# Substitutions in a nanobody against protein S100

The target was an amniote S100 protein, from a family of small calcium-binding proteins.

Target sequence: MTSPLEKALDAMVSTFHKYSGKEGDKFKLNKSELKELLTRELPSFLGKKTDEAALQKLMSNLDNNKDNEVDFQEYSVFLACIAMMCNDFFEGFPDKQPRKK

Starting nanobody: QVKLQESGGGLVQPGESLTLSCAVSVRIDDLPVLGWYRQAPGKQREMVASIYRDVLVLYLDSVKGRFTVSRDNTKNTVKLQMNSLKPEDTAIYYCNAIEERDYRLTRYWGQGTQVTVSS

Computed backbone of the complex, before any changes:
């Protein structure tokens, strides 16, 4: 039986390939595929209507290797950012400390 | 090192509005996550609003519909528009950023700005 965390990892990976496999390079997301992924898979986080300038800027920011597409590594860092945002709501955030060891 | 400086706090009456602003010392494009947290006396710090670039937003349920977080990329700032303020919103408000560099994520905090809504 697959654990909930293993299912979550599978969903994360399979979601990337669901959208990256539609056109062009089947292992990278172009702007259209990224837009569809956000719209269909993360709708509760979208704060407003689709803004093409914002999506183009997002693509530029995620595209570290300047190939105008998002690879799995860049997608993984994106999801890590979202996870950190979500985690802040599940725990009280500790007071700022001068040093932490 | 990323430096964050909040401004815009103050004393207001219930029902009034304030706009908080946070200036960042690096290009805002290098800060995928920006957000606002608050800490009232005797309470733990809580997330109020967080925005991933210009695309994804998260709000504390009690401020949803009243507060709006946004990024001003031309002025290199993140803002929190606070409308319909209540005494329960009284707190020190902190700007927070997550920097992404070489696939590493590092969190930075501002010094805070006081918001007081008179009872």
């Amino acid at each position: 039986m697959t654990s909930p965390l293993e299912k979550a990892l599978d969903a994360m990976v399979s979601t990337f390939h669901k959208y990256s496999g539609k056109e062009g390079d089947k292992f990278k997301l172009n702007k259209s595929e990224l837009k569809e992924l956000l719209t269909r898979e993360l709708p509760s986080f979208l704060g407003k209507k689709t803004d093409e300038a914002a999506l183009q800027k997002l693509m530029s920011n995620l595209d570290n290797n300047k190939d105008n597409e998002v690879d799995f590594q860049e997608y993984s860092v994106f999801l890590a950012c979202i996870a950190m945002m979500c985690n802040d709501f599940f725990e009280g955030f500790p007071d700022k400390q001068p040093r932490k060891k | 090192q990323v430096k964050l400086q909040e401004s815009g706090g103050g004393l207001v009456q219930p029902g009034e509005s304030l706009t908080l602003s946070c200036a960042v010392s690096v290009r805002i494009d290098d800060l995928p996550v920006l957000g606002w947290y608050r800490q009232a006396p005797g309470k733990q710090r809580e997330m109020v609003a967080s925005i991933y670039r210009d695309v994804l937003v998260l709000y504390l349920d009690s401020v949803k519909g009243r507060f709006t977080v946004s990024r001003d990329n031309t002025k290199n700032t993140v803002k929190l528009q606070m409308n319909s303020l209540k005494p329960e919103d009284t707190a020190i408000y902190y700007c927070n950023a997550i920097e992404e560099r070489d696939y590493r994520l590092t969190r930075y905090w501002g010094q805070g700005t006081q918001v007081t809504v008179s009872s």

The site was largely helical, with hydrophobic target residues such as F45, L58, F78, M85 and F89 alongside polar K57, N61 and D88. Numbering runs sequentially along each chain, without an antibody scheme.

All structures and effects on binding were computed, not measured. Each candidate was built on and compared with the baseline, the best design up to that point.

## R53L

Changing R to L at position 53, in CDR2, improved predicted binding. The arginine had rested against target N61, whereas leucine also reached target K57 and L58. An uncharged side chain plausibly suited the leucine and the lysine's hydrocarbon stem better than another positive charge. This candidate became the baseline.

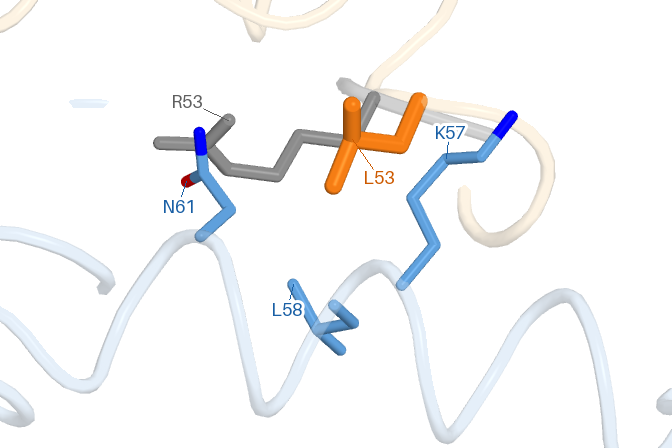
R to L at position 53, with the old side chain in gray, the new in orange, and target K57, L58 and N61 in blue. In every panel, a dashed line is a polar contact in that particular model; the text counts only contacts that most of the models share.

## P32I and S50D

Together, P to I at position 32 (CDR1) and S to D at position 50 (CDR2) were predicted to be very harmful. The original residues had only grazed target N61 and M85, respectively. The candidate could not be placed reliably on the target, leaving no contacts to explain the result, and it was dropped.

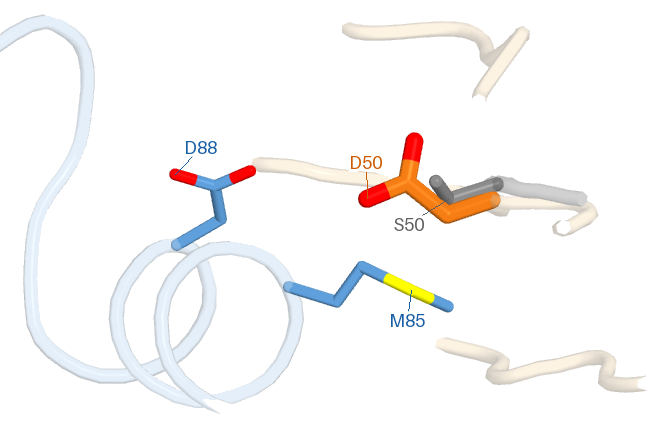
S to D at position 50, with target M85 and D88.

## V33I, I51T and V57E

A candidate with V to I at position 33, I to T at position 51 and V to E at position 57 outperformed the baseline in silico. In CDR1, the larger I33 kept target M85 and added C81. In CDR2, position 51 still only brushed M85, while E57 preserved a backbone hydrogen bond to target F45 and gained contact with G47. No single substitution could be credited, and all three were carried forward.

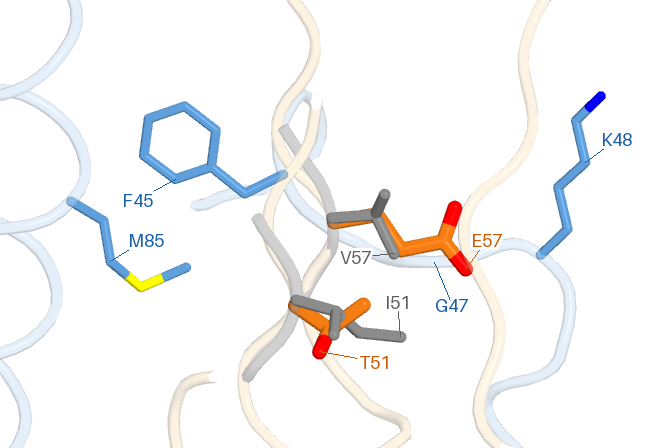
V to E at position 57 and I to T at position 51, with target F45, G47, K48 and M85.

## L58A

Predicted affinity was lower with L to A at binder position 58. This CDR2 leucine had lain against target F45, M85, C86 and F89, but alanine reached only the phenylalanines. A methyl group was probably too small to cover this hydrophobic patch, and leucine stayed.

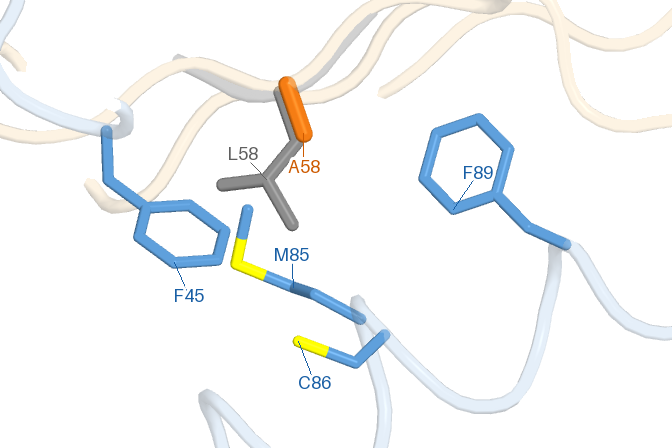
L to A at position 58, with target F45, M85, C86 and F89.

## L58V and Y103L

Pairing L to V at position 58 with Y to L at position 103 left predicted binding essentially unchanged. Valine lost target C86 but, unlike alanine, held M85. In CDR3, L103 stayed against target V77 without the tyrosine's hydrogen bond to Q73. Neither lost contact appeared essential, but the baseline was retained.

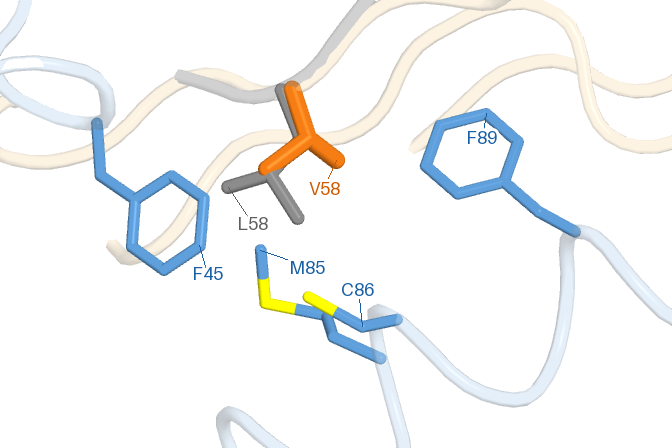
L to V at position 58, with target F45, M85, C86 and F89.

## E57D and Y59H

With E to D at position 57 and Y to H at position 59, the candidate underperformed in silico and was set aside. These CDR2 positions offered no clear explanation: D57 still met target F45 and G47, and position 59 still skimmed F89. Elsewhere, binder Y52 lost a hydrogen bond to target N61 and binder D54 a salt bridge to target K57, so the effect may have been indirect.

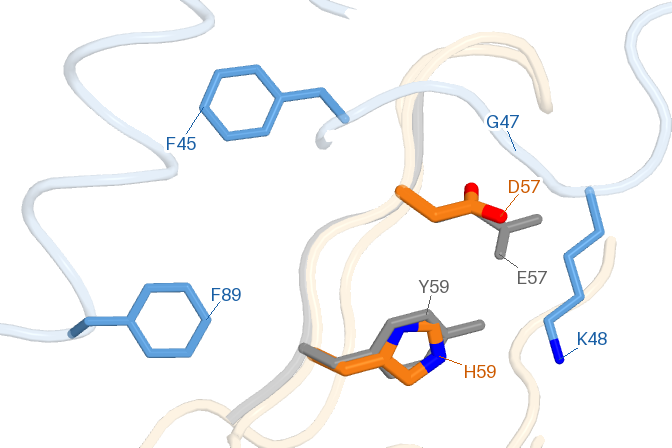
E to D at position 57 and Y to H at position 59, with target F45, G47, K48 and F89.

## Y52W

Predicted binding was sharply reduced by Y to W at position 52, in CDR2. Tryptophan kept the tyrosine's contacts with target L58, F78, C81 and M85, also hydrogen-bonded to N61, and even added I82. However, binder D54 lost its salt bridge to target K57, and binder L58 lost target C86. The bulkier ring may have displaced its neighbours. Tyrosine was kept.

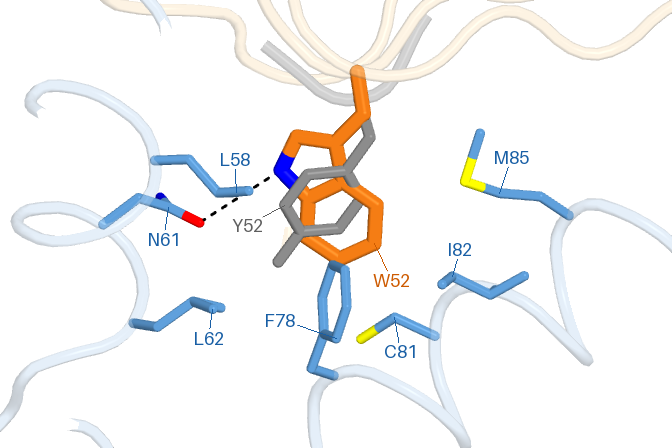
Y to W at position 52, with target L58, N61, L62, F78, C81, I82 and M85.

## P32E, Y52H and I98V

Combining P to E at position 32, Y to H at position 52 and I to V at position 98 gave much lower predicted affinity. Binder E32 gained a hydrogen bond to target N61 and contact with C81, and V98 in CDR3 reached target M84. H52, though, lost target L58 and its own bond to N61. The smaller, more polar ring was a plausible cause, although it was not tested alone. None was retained.

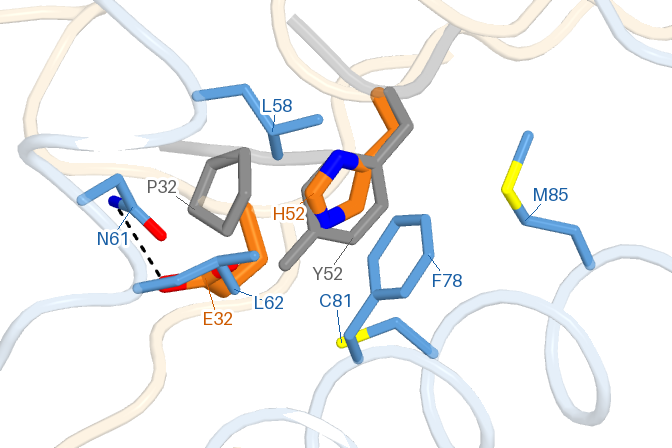
Y to H at position 52 and P to E at position 32, with target L58, N61, L62, F78, C81 and M85.

## R107I

The CDR3 substitution R to I at position 107 was predicted to be harmless. It exchanged a salt bridge with target D88 for hydrophobic contacts with M84 and F90, while the hydrogen bond from framework Y37 moved from target D88 to the backbone of N87. Gains and losses seemed to cancel, and the baseline stood.

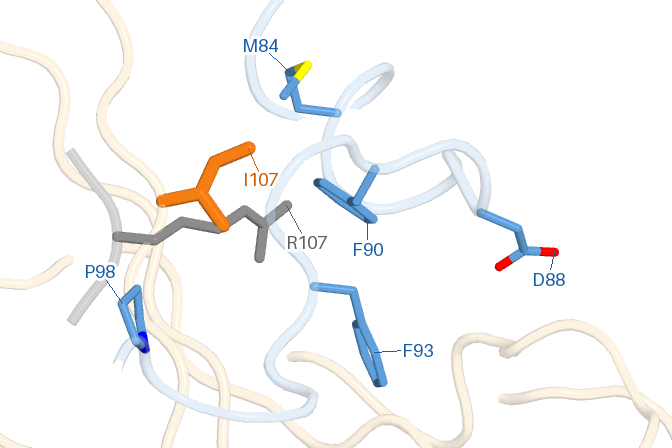
R to I at position 107, with target M84, D88, F90, F93 and P98.

## D54E and L56I

Predicted affinity was higher after D to E at position 54 and L to I at position 56, both in CDR2. Glutamate kept the salt bridge to target K57 and also lay against that residue, perhaps thanks to its extra methylene. I56 held target F45, F78 and I82 but gave up L46, and binder Y52 settled against target N61. The pair entered the baseline together, their separate contributions unknown.

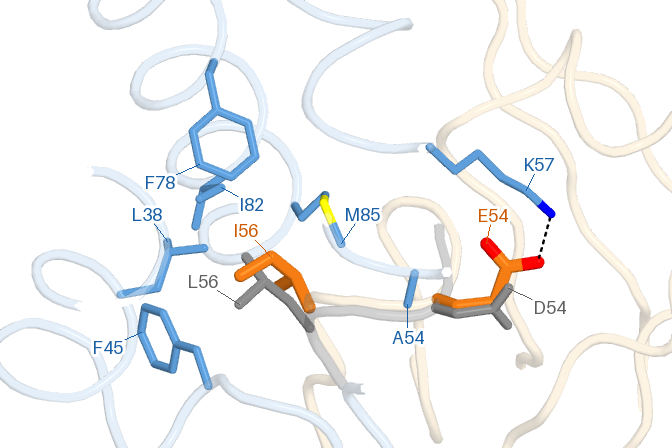
L to I at position 56 and D to E at position 54, with target L38, F45, A54, K57, F78, I82 and M85.

## L53P, L105E and R107T

The set of L to P at position 53, L to E at position 105 and R to T at position 107 underperformed badly in silico and was discarded. Binder P53 lost target N61, E105 put a charge against hydrophobic target M84, and T107 lost both the target D88 salt bridge and F93. Proline may also have strained CDR2, since neighbouring Y52 no longer rested on target L58 and N61.

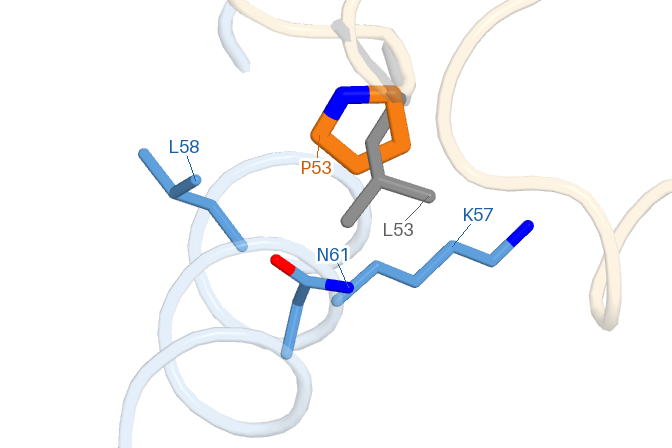
L to P at position 53, with target K57, L58 and N61.

## L58I

On its own, L to I at binder position 58 made no appreciable difference to predicted binding. Like valine, isoleucine kept target F45, M85 and F89 while losing C86, again suggesting that the cysteine contact was dispensable. The baseline kept leucine.

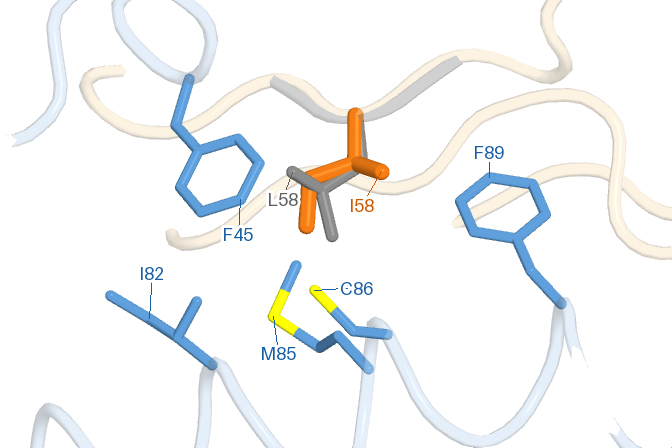
L to I at position 58, with target F45, I82, M85, C86 and F89.

## I33E and L58I

When I to E at position 33 accompanied L to I at position 58, predicted binding was reduced. I58 made the same contacts as when it was tolerated alone, which pointed to E33. Glutamate still touched target M85, where a carboxylate would probably shed water without finding a polar partner. Binder Y52 and L53 also lost packing against target N61 and K57, respectively. The pair was dropped.

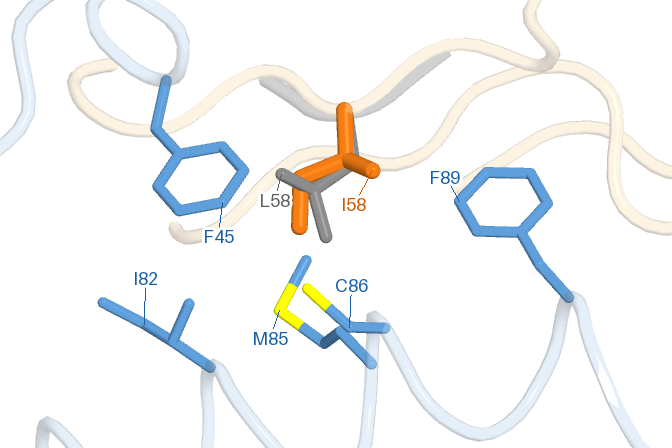
L to I at position 58 in this pair, with target F45, I82, M85, C86 and F89.

## S50Y, T51Y and I98N

Introducing S to Y at position 50, T to Y at position 51 and I to N at position 98 was predicted to be harmful. Binder Y50 gained packing against target M85, D88 and F89 and a hydrogen bond to D88, while Y51 and N98 remained peripheral. However, binder D29 and E54 lost packing against target K57, as did Y52 against N61. The added bulk may have shifted the nanobody, and the candidate was not kept.

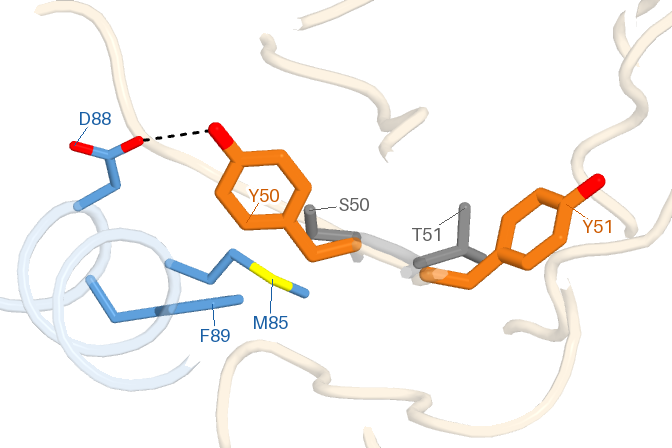
S to Y at position 50 and T to Y at position 51, with target M85, D88 and F89.

## Y52S

Predicted affinity was far lower with Y to S at position 52. Serine touched only target M85, giving up L58, F78, C81 and the hydrogen-bonded N61. A hydroxyl without the ring apparently could not span this surface, so tyrosine remained.

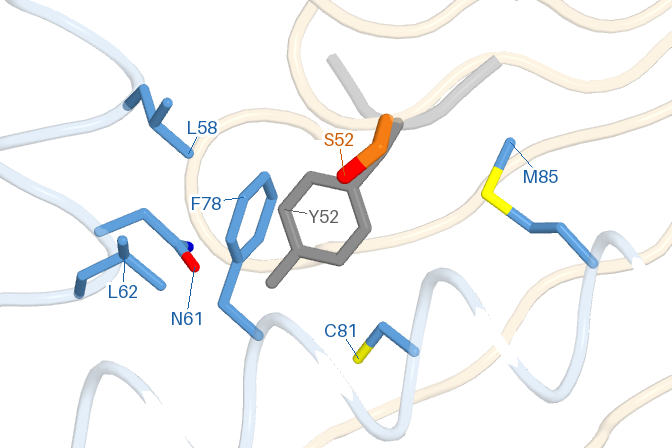
Y to S at position 52, with target L58, N61, L62, F78, C81 and M85.

## I33T, T51V and L58Y

Together, I to T at position 33, T to V at position 51 and L to Y at position 58 greatly reduced predicted binding. Binder T33 still met target M85, and V51 hardly did. Y58 retained only target F89, losing F45, M85 and C86. Its ring may not have fitted where leucine had, though the other substitutions could have contributed. The baseline was unchanged.

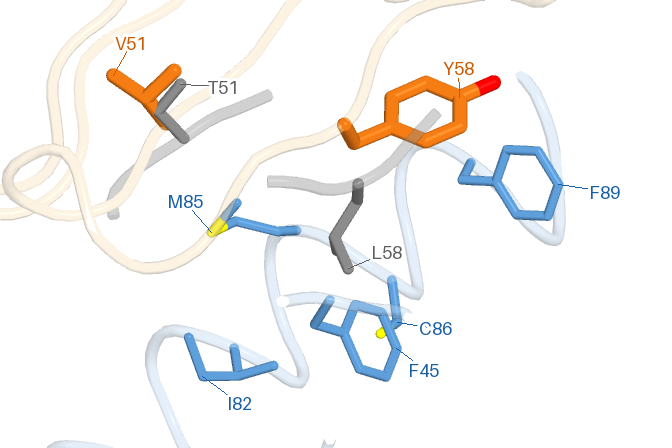
L to Y at position 58 and T to V at position 51, with target F45, I82, M85, C86 and F89.

## The resulting design

The best design carried I33, T51, L53, E54, I56 and E57. It far outperformed the starting nanobody in silico, with moderate confidence in its modelled interface.

Final sequence: QVKLQESGGGLVQPGESLTLSCAVSVRIDDLPILGWYRQAPGKQREMVASTYLEVIELYLDSVKGRFTVSRDNTKNTVKLQMNSLKPEDTAIYYCNAIEERDYRLTRYWGQGTQVTVSS

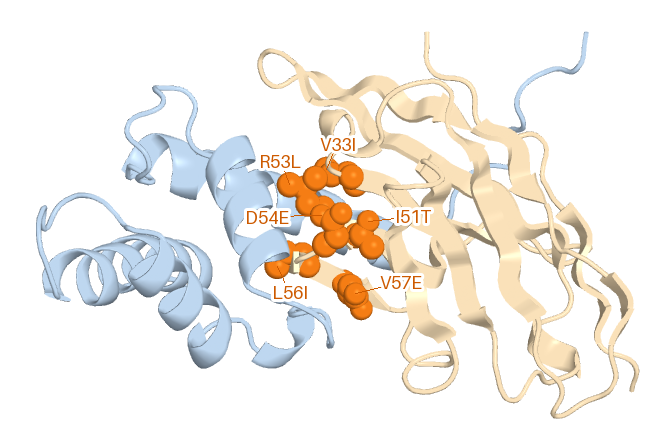
The whole final complex, with the target in pale blue, the binder in pale orange and side chains that differ from the start as orange spheres.

## What this target wants from a binder

The predictions favored an interface centred on CDR2. At binder position 52 they preferred tyrosine, which covered target L58, F78, C81 and M85 while hydrogen-bonding to N61. At binder position 58 they accepted leucine, isoleucine or valine, each reaching target F45, M85 and F89. They also preferred leucine to arginine at position 53, and favored glutamate at 54, beside target K57, paired with isoleucine at 56. Position 57 hydrogen-bonded to target F45 through its backbone.

Outside CDR2, the predictions favored a hydrophobic residue at position 33 against target M85, while position 107 tolerated either arginine or isoleucine.

They disfavored tryptophan or serine at 52, alanine at 58 and, by inference, glutamate at 33. Histidine at 52, proline at 53, tyrosine at 58 and replacements at 50 appeared only in combinations that underperformed, so the case against them was less direct. New contacts at one position were no guarantee of higher predicted affinity when neighbouring ones were lost.